The target was a hemerythrin-like domain-containing protein from Gallionellaceae. Its binding site lay on helices, with a hydrophobic patch bordered by charged and polar side chains. The binder was a 63-residue miniprotein, two helices joined by a long acidic loop.

Target sequence: MALHVQAIRNLAPEDYLLIEEEHLRLHRFLENLRSTCRNLNNQQNCQSCPREQLGTCRGRLASFFLNIIDISFNHFTHEESVMLRQGSVTEEHEDFRTHQQAHREILHALDTIISECASLDAQGKTAEAYRQLYRRLSEMFNEHDRLFDNPFIQSTKPLEQ

Starting binder: MSKMERIRRGLRKEVRAILRRYRGDDDDDDDDDFEGIEFPEELAPPIISIIKIFLKKMIEALA

Computed backbone of the complex, before any changes:
Amino acid sequence: MALHVQAIRNLAPEDYLLIEEEHLRLHRFLENLRSTCRNLNNQQNCQSCPREQLGTCRGRLASFFLNIIDISFNHFTHEESVMLRQGSVTEEHEDFRTHQQAHREILHALDTIISECASLDAQGKTAEAYRQLYRRLSEMFNEHDRLFDNPFIQSTKPLEQ
Amino acid sequence: MSKMERIRRGLRKEVRAILRRYRGDDDDDDDDDFEGIEFPEELAPPIISIIKIFLKKMIEALA
Repeated sequence: MALHVQAIRNLAPEDYLLIEEEHLRLHRFLENLRSTCRNLNNQQNCQSCPREQLGTCRGRLASFFLNIIDISFNHFTHEESVMLRQGSVTEEHEDFRTHQQAHREILHALDTIISECASLDAQGKTAEAYRQLYRRLSEMFNEHDRLFDNPFIQSTKPLEQ
Repeated sequence: MSKMERIRRGLRKEVRAILRRYRGDDDDDDDDDFEGIEFPEELAPPIISIIKIFLKKMIEALA
């Protein structure tokens, strides 16, 4: 059941646009990640790729790590600020703390994912690093959107009546 | 400026310093974002190390 909370209705138009831009940036990031490795959706390793493509994939991997951290950190801090500015919750409210904790868990997961994918790349398993990175980030952020971000955004929109 | 924004800036500053040393580039006023950047393979270990240090700082700052 979707919980309808009237007290969160009045986000500033600027905040809606910024949150939407942050989600679009994440979606673009995932698409760029998905399209970089030619073997993302098959079981072939990097030996099937031209050497130039392998160099590109390996050169971009650290950039993807850096970018997902920047995207995540910026989005989490902005979203938490918006929740508090609405006045519907305080820092002590259970819903705010649960959402905030979900953000902390994502940052912990990012640390683990990055370490494991970097290890795969160092072993010459760059295609597997890309597959793991894409799958785990997509699953993690889709779950977060489903449980936290989508319900929050929907609760702030007025009903047409 | 918030503690979080200082952590973000610190991360970017450290990555730019590594790139400047590697490239010999004296001009660094034009790039606050690293989207689409292809890092040299030999820089990945130090960049990943910096990322993990700053992830720890970010996690602690949210605590």

All structures and binding changes described here were computed, not measured in a laboratory. Each variant was built on, and compared with, the best design so far, called the reference.

The first variant carried R8H, in the binder's first helix. R8 formed a salt bridge with target D70, hydrogen-bonded to N74 and lay against F73, but also sat near the like charge of target R25. Under R8H, interaction with the target was predicted to be favoured. Histidine hydrogen-bonded to D70 and stayed against F73, so it probably preserved the useful contacts while easing repulsion. This variant became the reference.

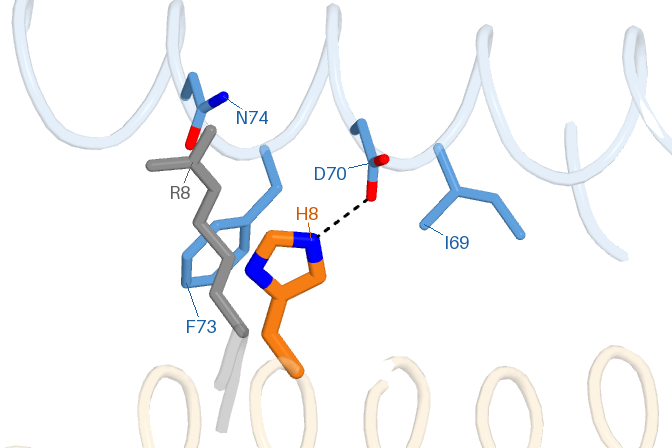
R8H beside target D70, F73 and N74, with the old side chain gray, the new one orange and target residues blue. Throughout, dashed lines are the polar contacts of just the one model drawn; only those that persist from model to model count as bonds in the text.

L11V, a turn along the same helix, shortened a leucine that rested on target L66. In the model, it appeared to compromise binding severely. Valine hardly reached L66, suggesting that this hydrophobic contact depended on leucine's length. The reference kept L11.

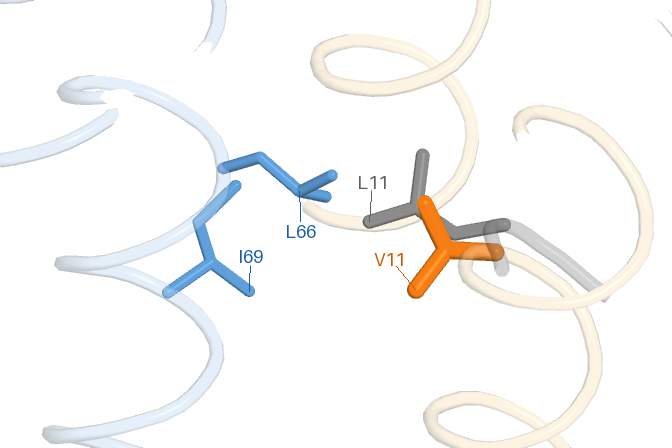
L11V with target L66 and I69.

K52L, in the second helix, replaced a lysine that in the reference only grazed target D111 and S115. Predicted binding rose. Leucine settled against target I114 and S115, apparently exchanging a poorly used charge for nonpolar contact, and binder D33 gained a salt bridge to target R25. The change was carried forward.

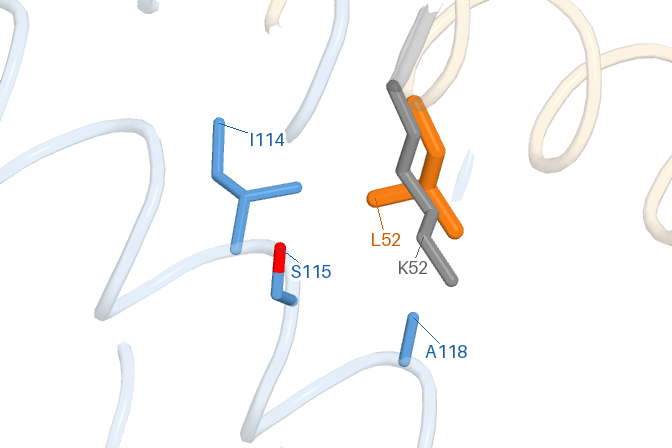
K52L with target I114, S115 and A118.

I51M altered the neighbouring isoleucine, which lay on target F65 and L66. With I51M, the computed affinity fell. Methionine kept both partners and added target A62 and I69, so lost contact was not the explanation. A long, flexible chain may have fitted less well than a compact, branched one. I51 stayed.

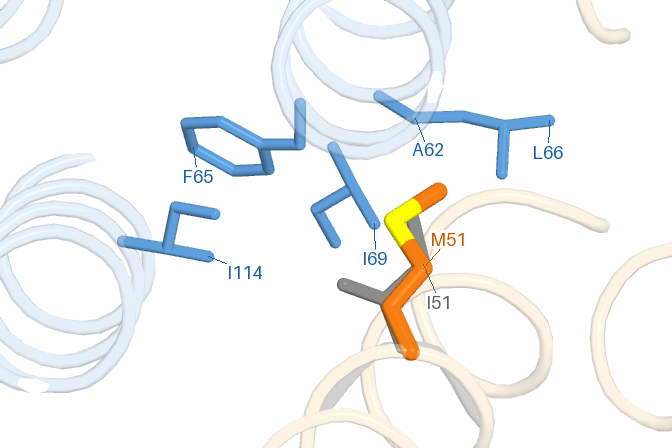
I51M among target A62, F65, L66, I69 and I114.

E38V removed a loop glutamate that hydrogen-bonded to target T56 and paired with R60. Interaction was predicted to be essentially unaffected, and the reference stood. Valine still leaned on R60 but could form neither polar bond. Those bonds probably contributed little, as is common where water competes for charged groups.

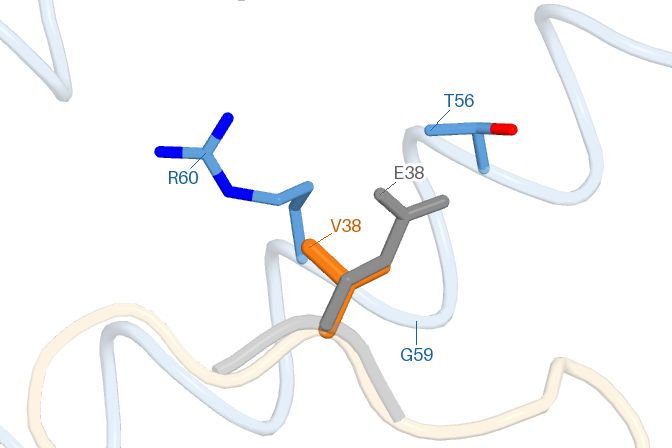
E38V with target T56, G59 and R60.

E35D shortened another loop glutamate, which made salt bridges to target R25 and R28 and a backbone hydrogen bond to N67. The change appeared neutral in the model and was not adopted. Aspartate kept the backbone bond but lost both bridges, again suggesting that the loop's ion pairs added little.

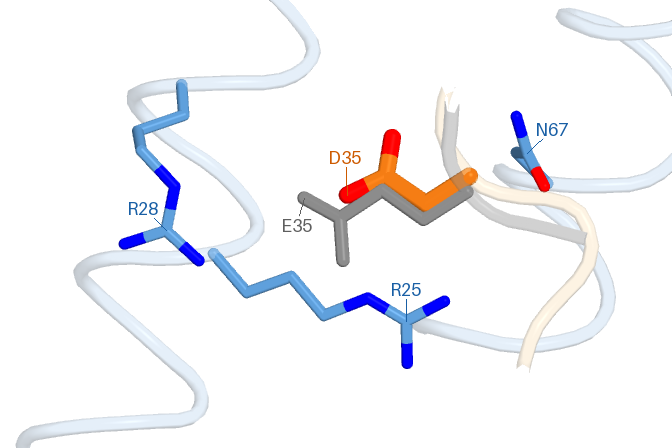
E35D with target R25, R28 and N67.

One variant combined R12Q, E38D, I48T and L52K. In the reference, R12 paired with target D70, E38 engaged T56 and R60, I48 lay on A62 and F65, and L52 on I114 and S115. Predicted binding stayed level, so the reference was retained. Q12 scarcely met D70, D38 kept the R60 bridge, T48 held only F65, and K52 only S115. Undoing the earlier K52L gain carried no evident net cost, which the contacts did not explain.

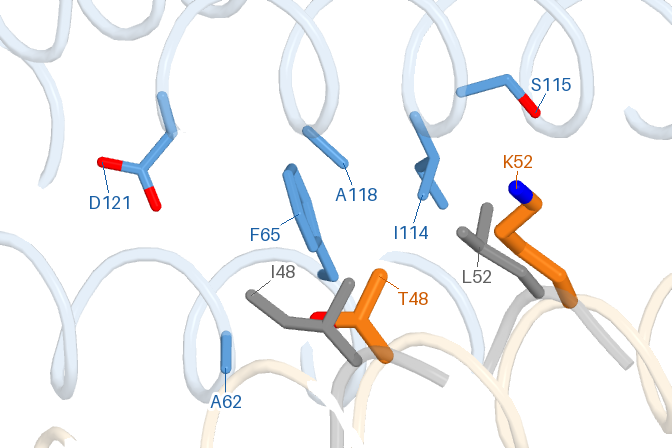
I48T and L52K with target A62, F65, I114, S115, A118 and D121.

F34L and I53T were then joined with E38D and L52K. Loop residue F34 touched target L66 and made a backbone hydrogen bond to N67, I53 had no steady partner, and E38 and L52 had the contacts just described. The expected affinity stayed about where it was, as did the reference. L34 kept L66 without the N67 bond, D38 still paired with R60, K52 lost I114, and T53 made no lasting contact. Either each change mattered little here or their effects cancelled.

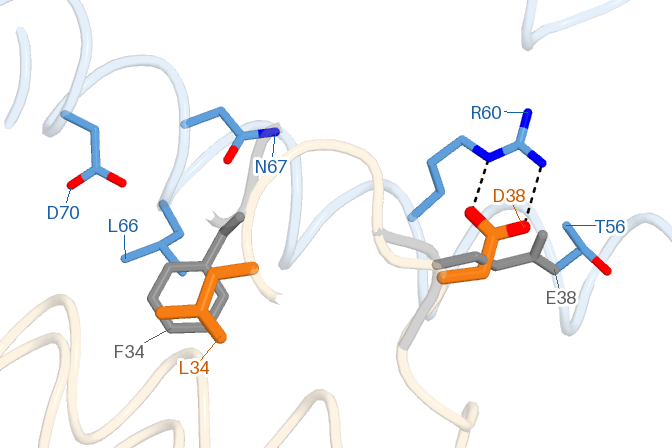
F34L and E38D with target T56, R60, L66, N67 and D70.

L55W enlarged a second-helix leucine that sat against target I69, D111 and I114. Under this variant, interaction was predicted to be disfavoured, and it was set aside. Tryptophan gained target L107 and L110, including a hydrogen bond to the L107 backbone, but lost I114. Despite its wider reach, the rigid ring probably matched the surface less well.

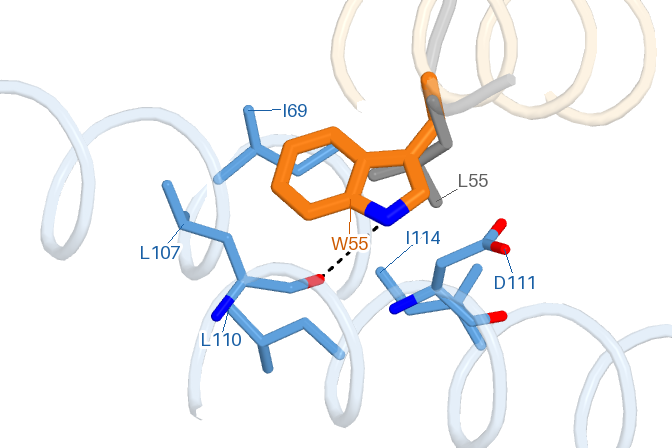
L55W among target I69, L107, L110, D111 and I114.

L55N made the same leucine polar, at its place against target I69, D111 and I114. The modelled change appeared to weaken binding. Asparagine touched only D111, giving up both isoleucines. Together, the two substitutions suggested that this spot suited a medium-sized nonpolar side chain, and L55 remained.

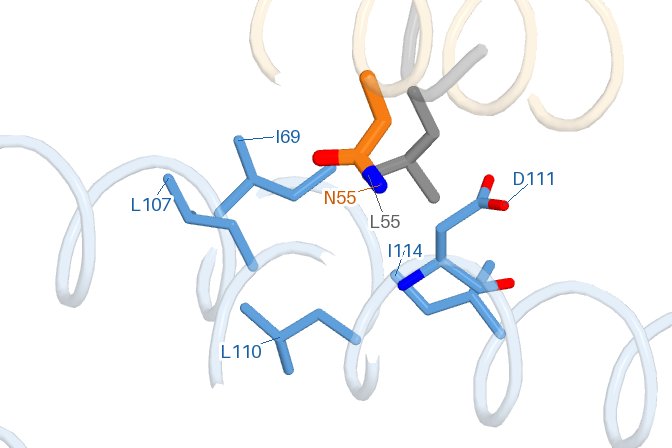
L55N among target I69, L107, L110, D111 and I114.

A44V added bulk to a second-helix alanine that brushed target R58, G59 and A62. Computed binding held level. Valine brushed the same residues and D121, apparently too lightly to matter, and the reference kept alanine.

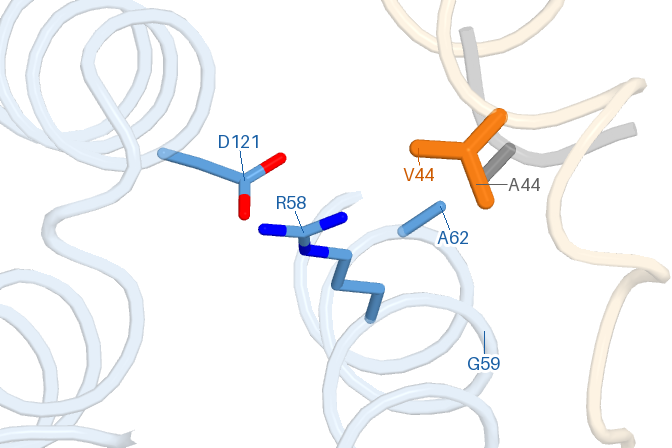
A44V with target R58, G59, A62 and D121.

R12H, I18A, F34L and S49A came together. R12 had its salt bridge to target D70, F34 its contacts with L66 and N67, and neither I18 nor S49 had a steady partner. The predicted affinity rose, making this variant the reference. H12 lay against D70 and hydrogen-bonded to it, L34 kept L66, and both alanines lacked steady target contacts. Elsewhere, binder L55 gained target L107 and binder I59 gained R104. The second helix may have seated better, but no single change could be credited, and F34L had already appeared in a neutral combination.

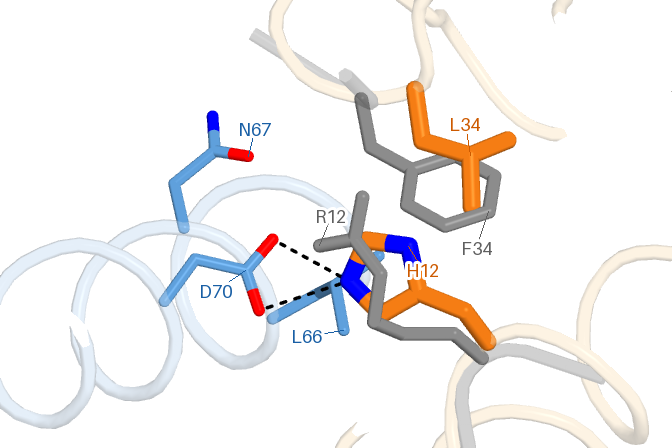
F34L and R12H with target L66, N67 and D70.

Another variant carried E5D, V15F, E38Y and F39L. E5 lay on target F73, V15 grazed L66, E38 paired with R60, and F39 covered G59, A62 and S63. Interaction was predicted to be strongly disfavoured, and the reference stood. D5 hardly touched F73, F15 pressed on L66, Y38 traded R60 for T56, and L39 retained only G59. Lost coverage at 39 and added bulk at 15 were both plausible causes, but this variant could not separate them.

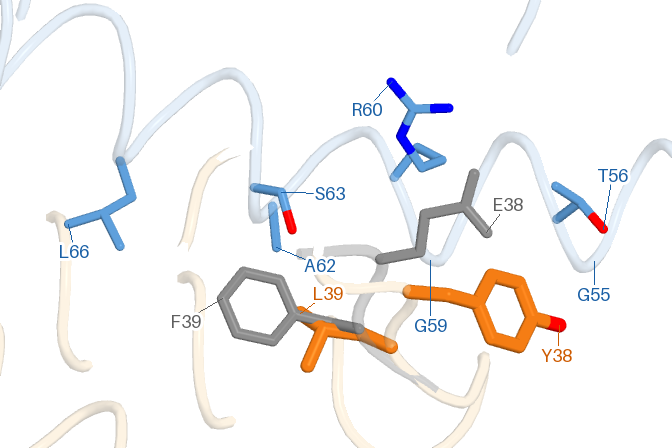
F39L and E38Y with target G55, T56, G59, R60, A62, S63 and L66.

V15Y alone placed an aromatic ring at the first-helix valine that grazed target L66. In the model, it appeared to compromise binding greatly and was dropped. Tyrosine made fuller contact with L66, but binder F39 lost its packing against target G59 and S63, and binder L55 lost target L107. A large ring here probably displaced other parts of the interface, which would also fit the variant containing V15F.

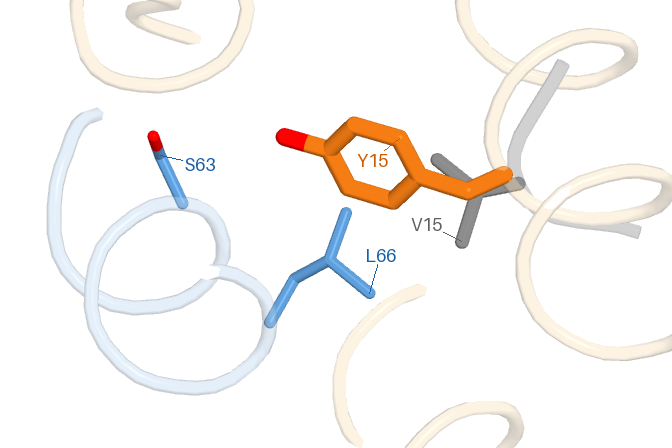
V15Y with target S63 and L66.

F39S, I51M, K56N and L62W were made together. F39 covered target G59, A62 and S63, I51 lay on F65 and L66, K56 paired with D111, and L62 rested on H103 and R104. Predicted binding dropped, leaving the reference in place. S39 made only a backbone hydrogen bond to G59, M51 again added A62 and I69, and N56 hydrogen-bonded to D111. W62 spread onto target F73, F76, T77, E80 and L107. That broad contact did not rescue a variant that lacked the F39 ring and included I51M, already unfavourable alone.

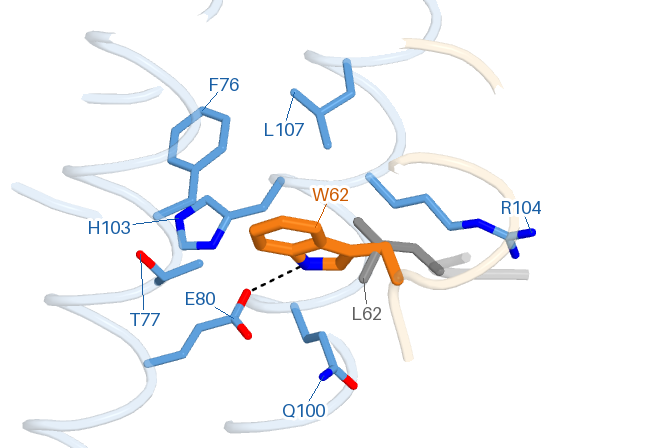
L62W with target F76, T77, E80, Q100, H103, R104 and L107.

M4F, E35Q, E41F and I51V formed a further combination. M4 touched target F73, E35 bonded to R25 and N67, E41 bridged to R51 and R58 while lying on G55, and I51 sat on F65 and L66. The computed affinity stayed about where it was, and the variant was not adopted. F4 added target T77 and L107, Q35 merely leaned on R25, F41 rested on G55 and R58, and V51 kept both partners. New packing may have offset the lost salt bridges, or those bridges may have mattered little.

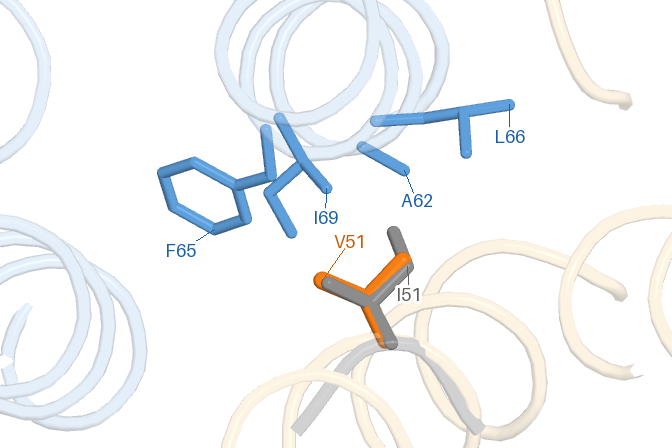
I51V with target A62, F65, L66 and I69.

I48N put an amide in place of the second-helix isoleucine on target A62 and F65. Interaction was predicted to be largely unaffected, and the reference was unchanged. Asparagine kept F65 and exchanged A62 for A118. As with threonine in the earlier combination, the position seemed to tolerate polarity.

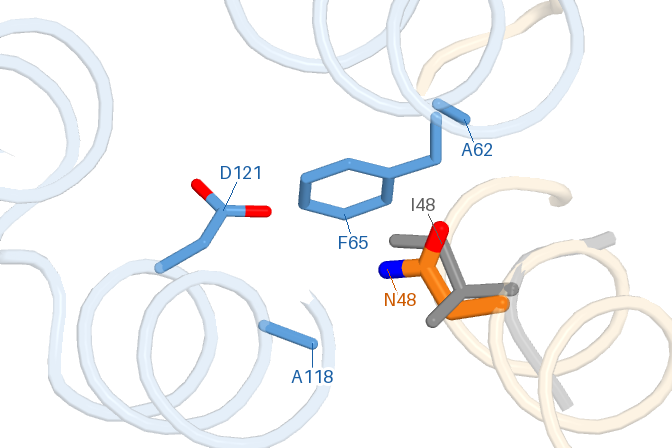
I48N with target A62, F65, A118 and D121.

The best design overall carried R8H, R12H, I18A, F34L, S49A and K52L. It was predicted to bind far better than the starting design, and its interface was modelled with confidence.

Final binder: MSKMERIHRGLHKEVRAALRRYRGDDDDDDDDDLEGIEFPEELAPPIIAIILIFLKKMIEALA

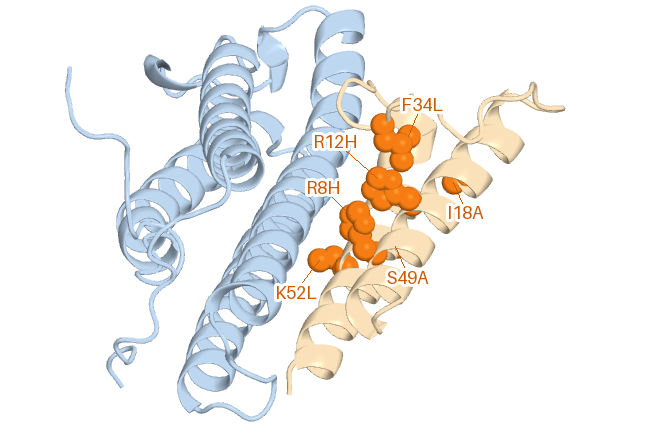
The final complex, with the target pale blue, the binder pale orange and side chains that differ from the start as orange spheres.

The predictions favoured well-fitted aliphatic side chains over the target's hydrophobic patch. Binder position 11 needed leucine's reach to target L66, position 51 suited a branched residue on F65 and L66, and position 55 suited leucine against I69 and the surface around L107. Leucine at 52, beside target I114, helped as a single change, although lysine was tolerated in combinations. F39, over target G59, A62 and S63, seemed worth keeping, but was never changed alone.

At target D70, the predictions favoured histidine over arginine at binder position 8, while histidine at 12 belonged to a successful group of changes. The salt bridges from binder positions 35 and 38 appeared dispensable, and positions 44 and 48 were forgiving. The changes to avoid were valine at 11, an aromatic ring at 15, methionine at 51, and tryptophan or asparagine at 55. Several of these added contacts yet lowered predicted binding, which suggested that this target rewarded fit more than the amount of surface touched.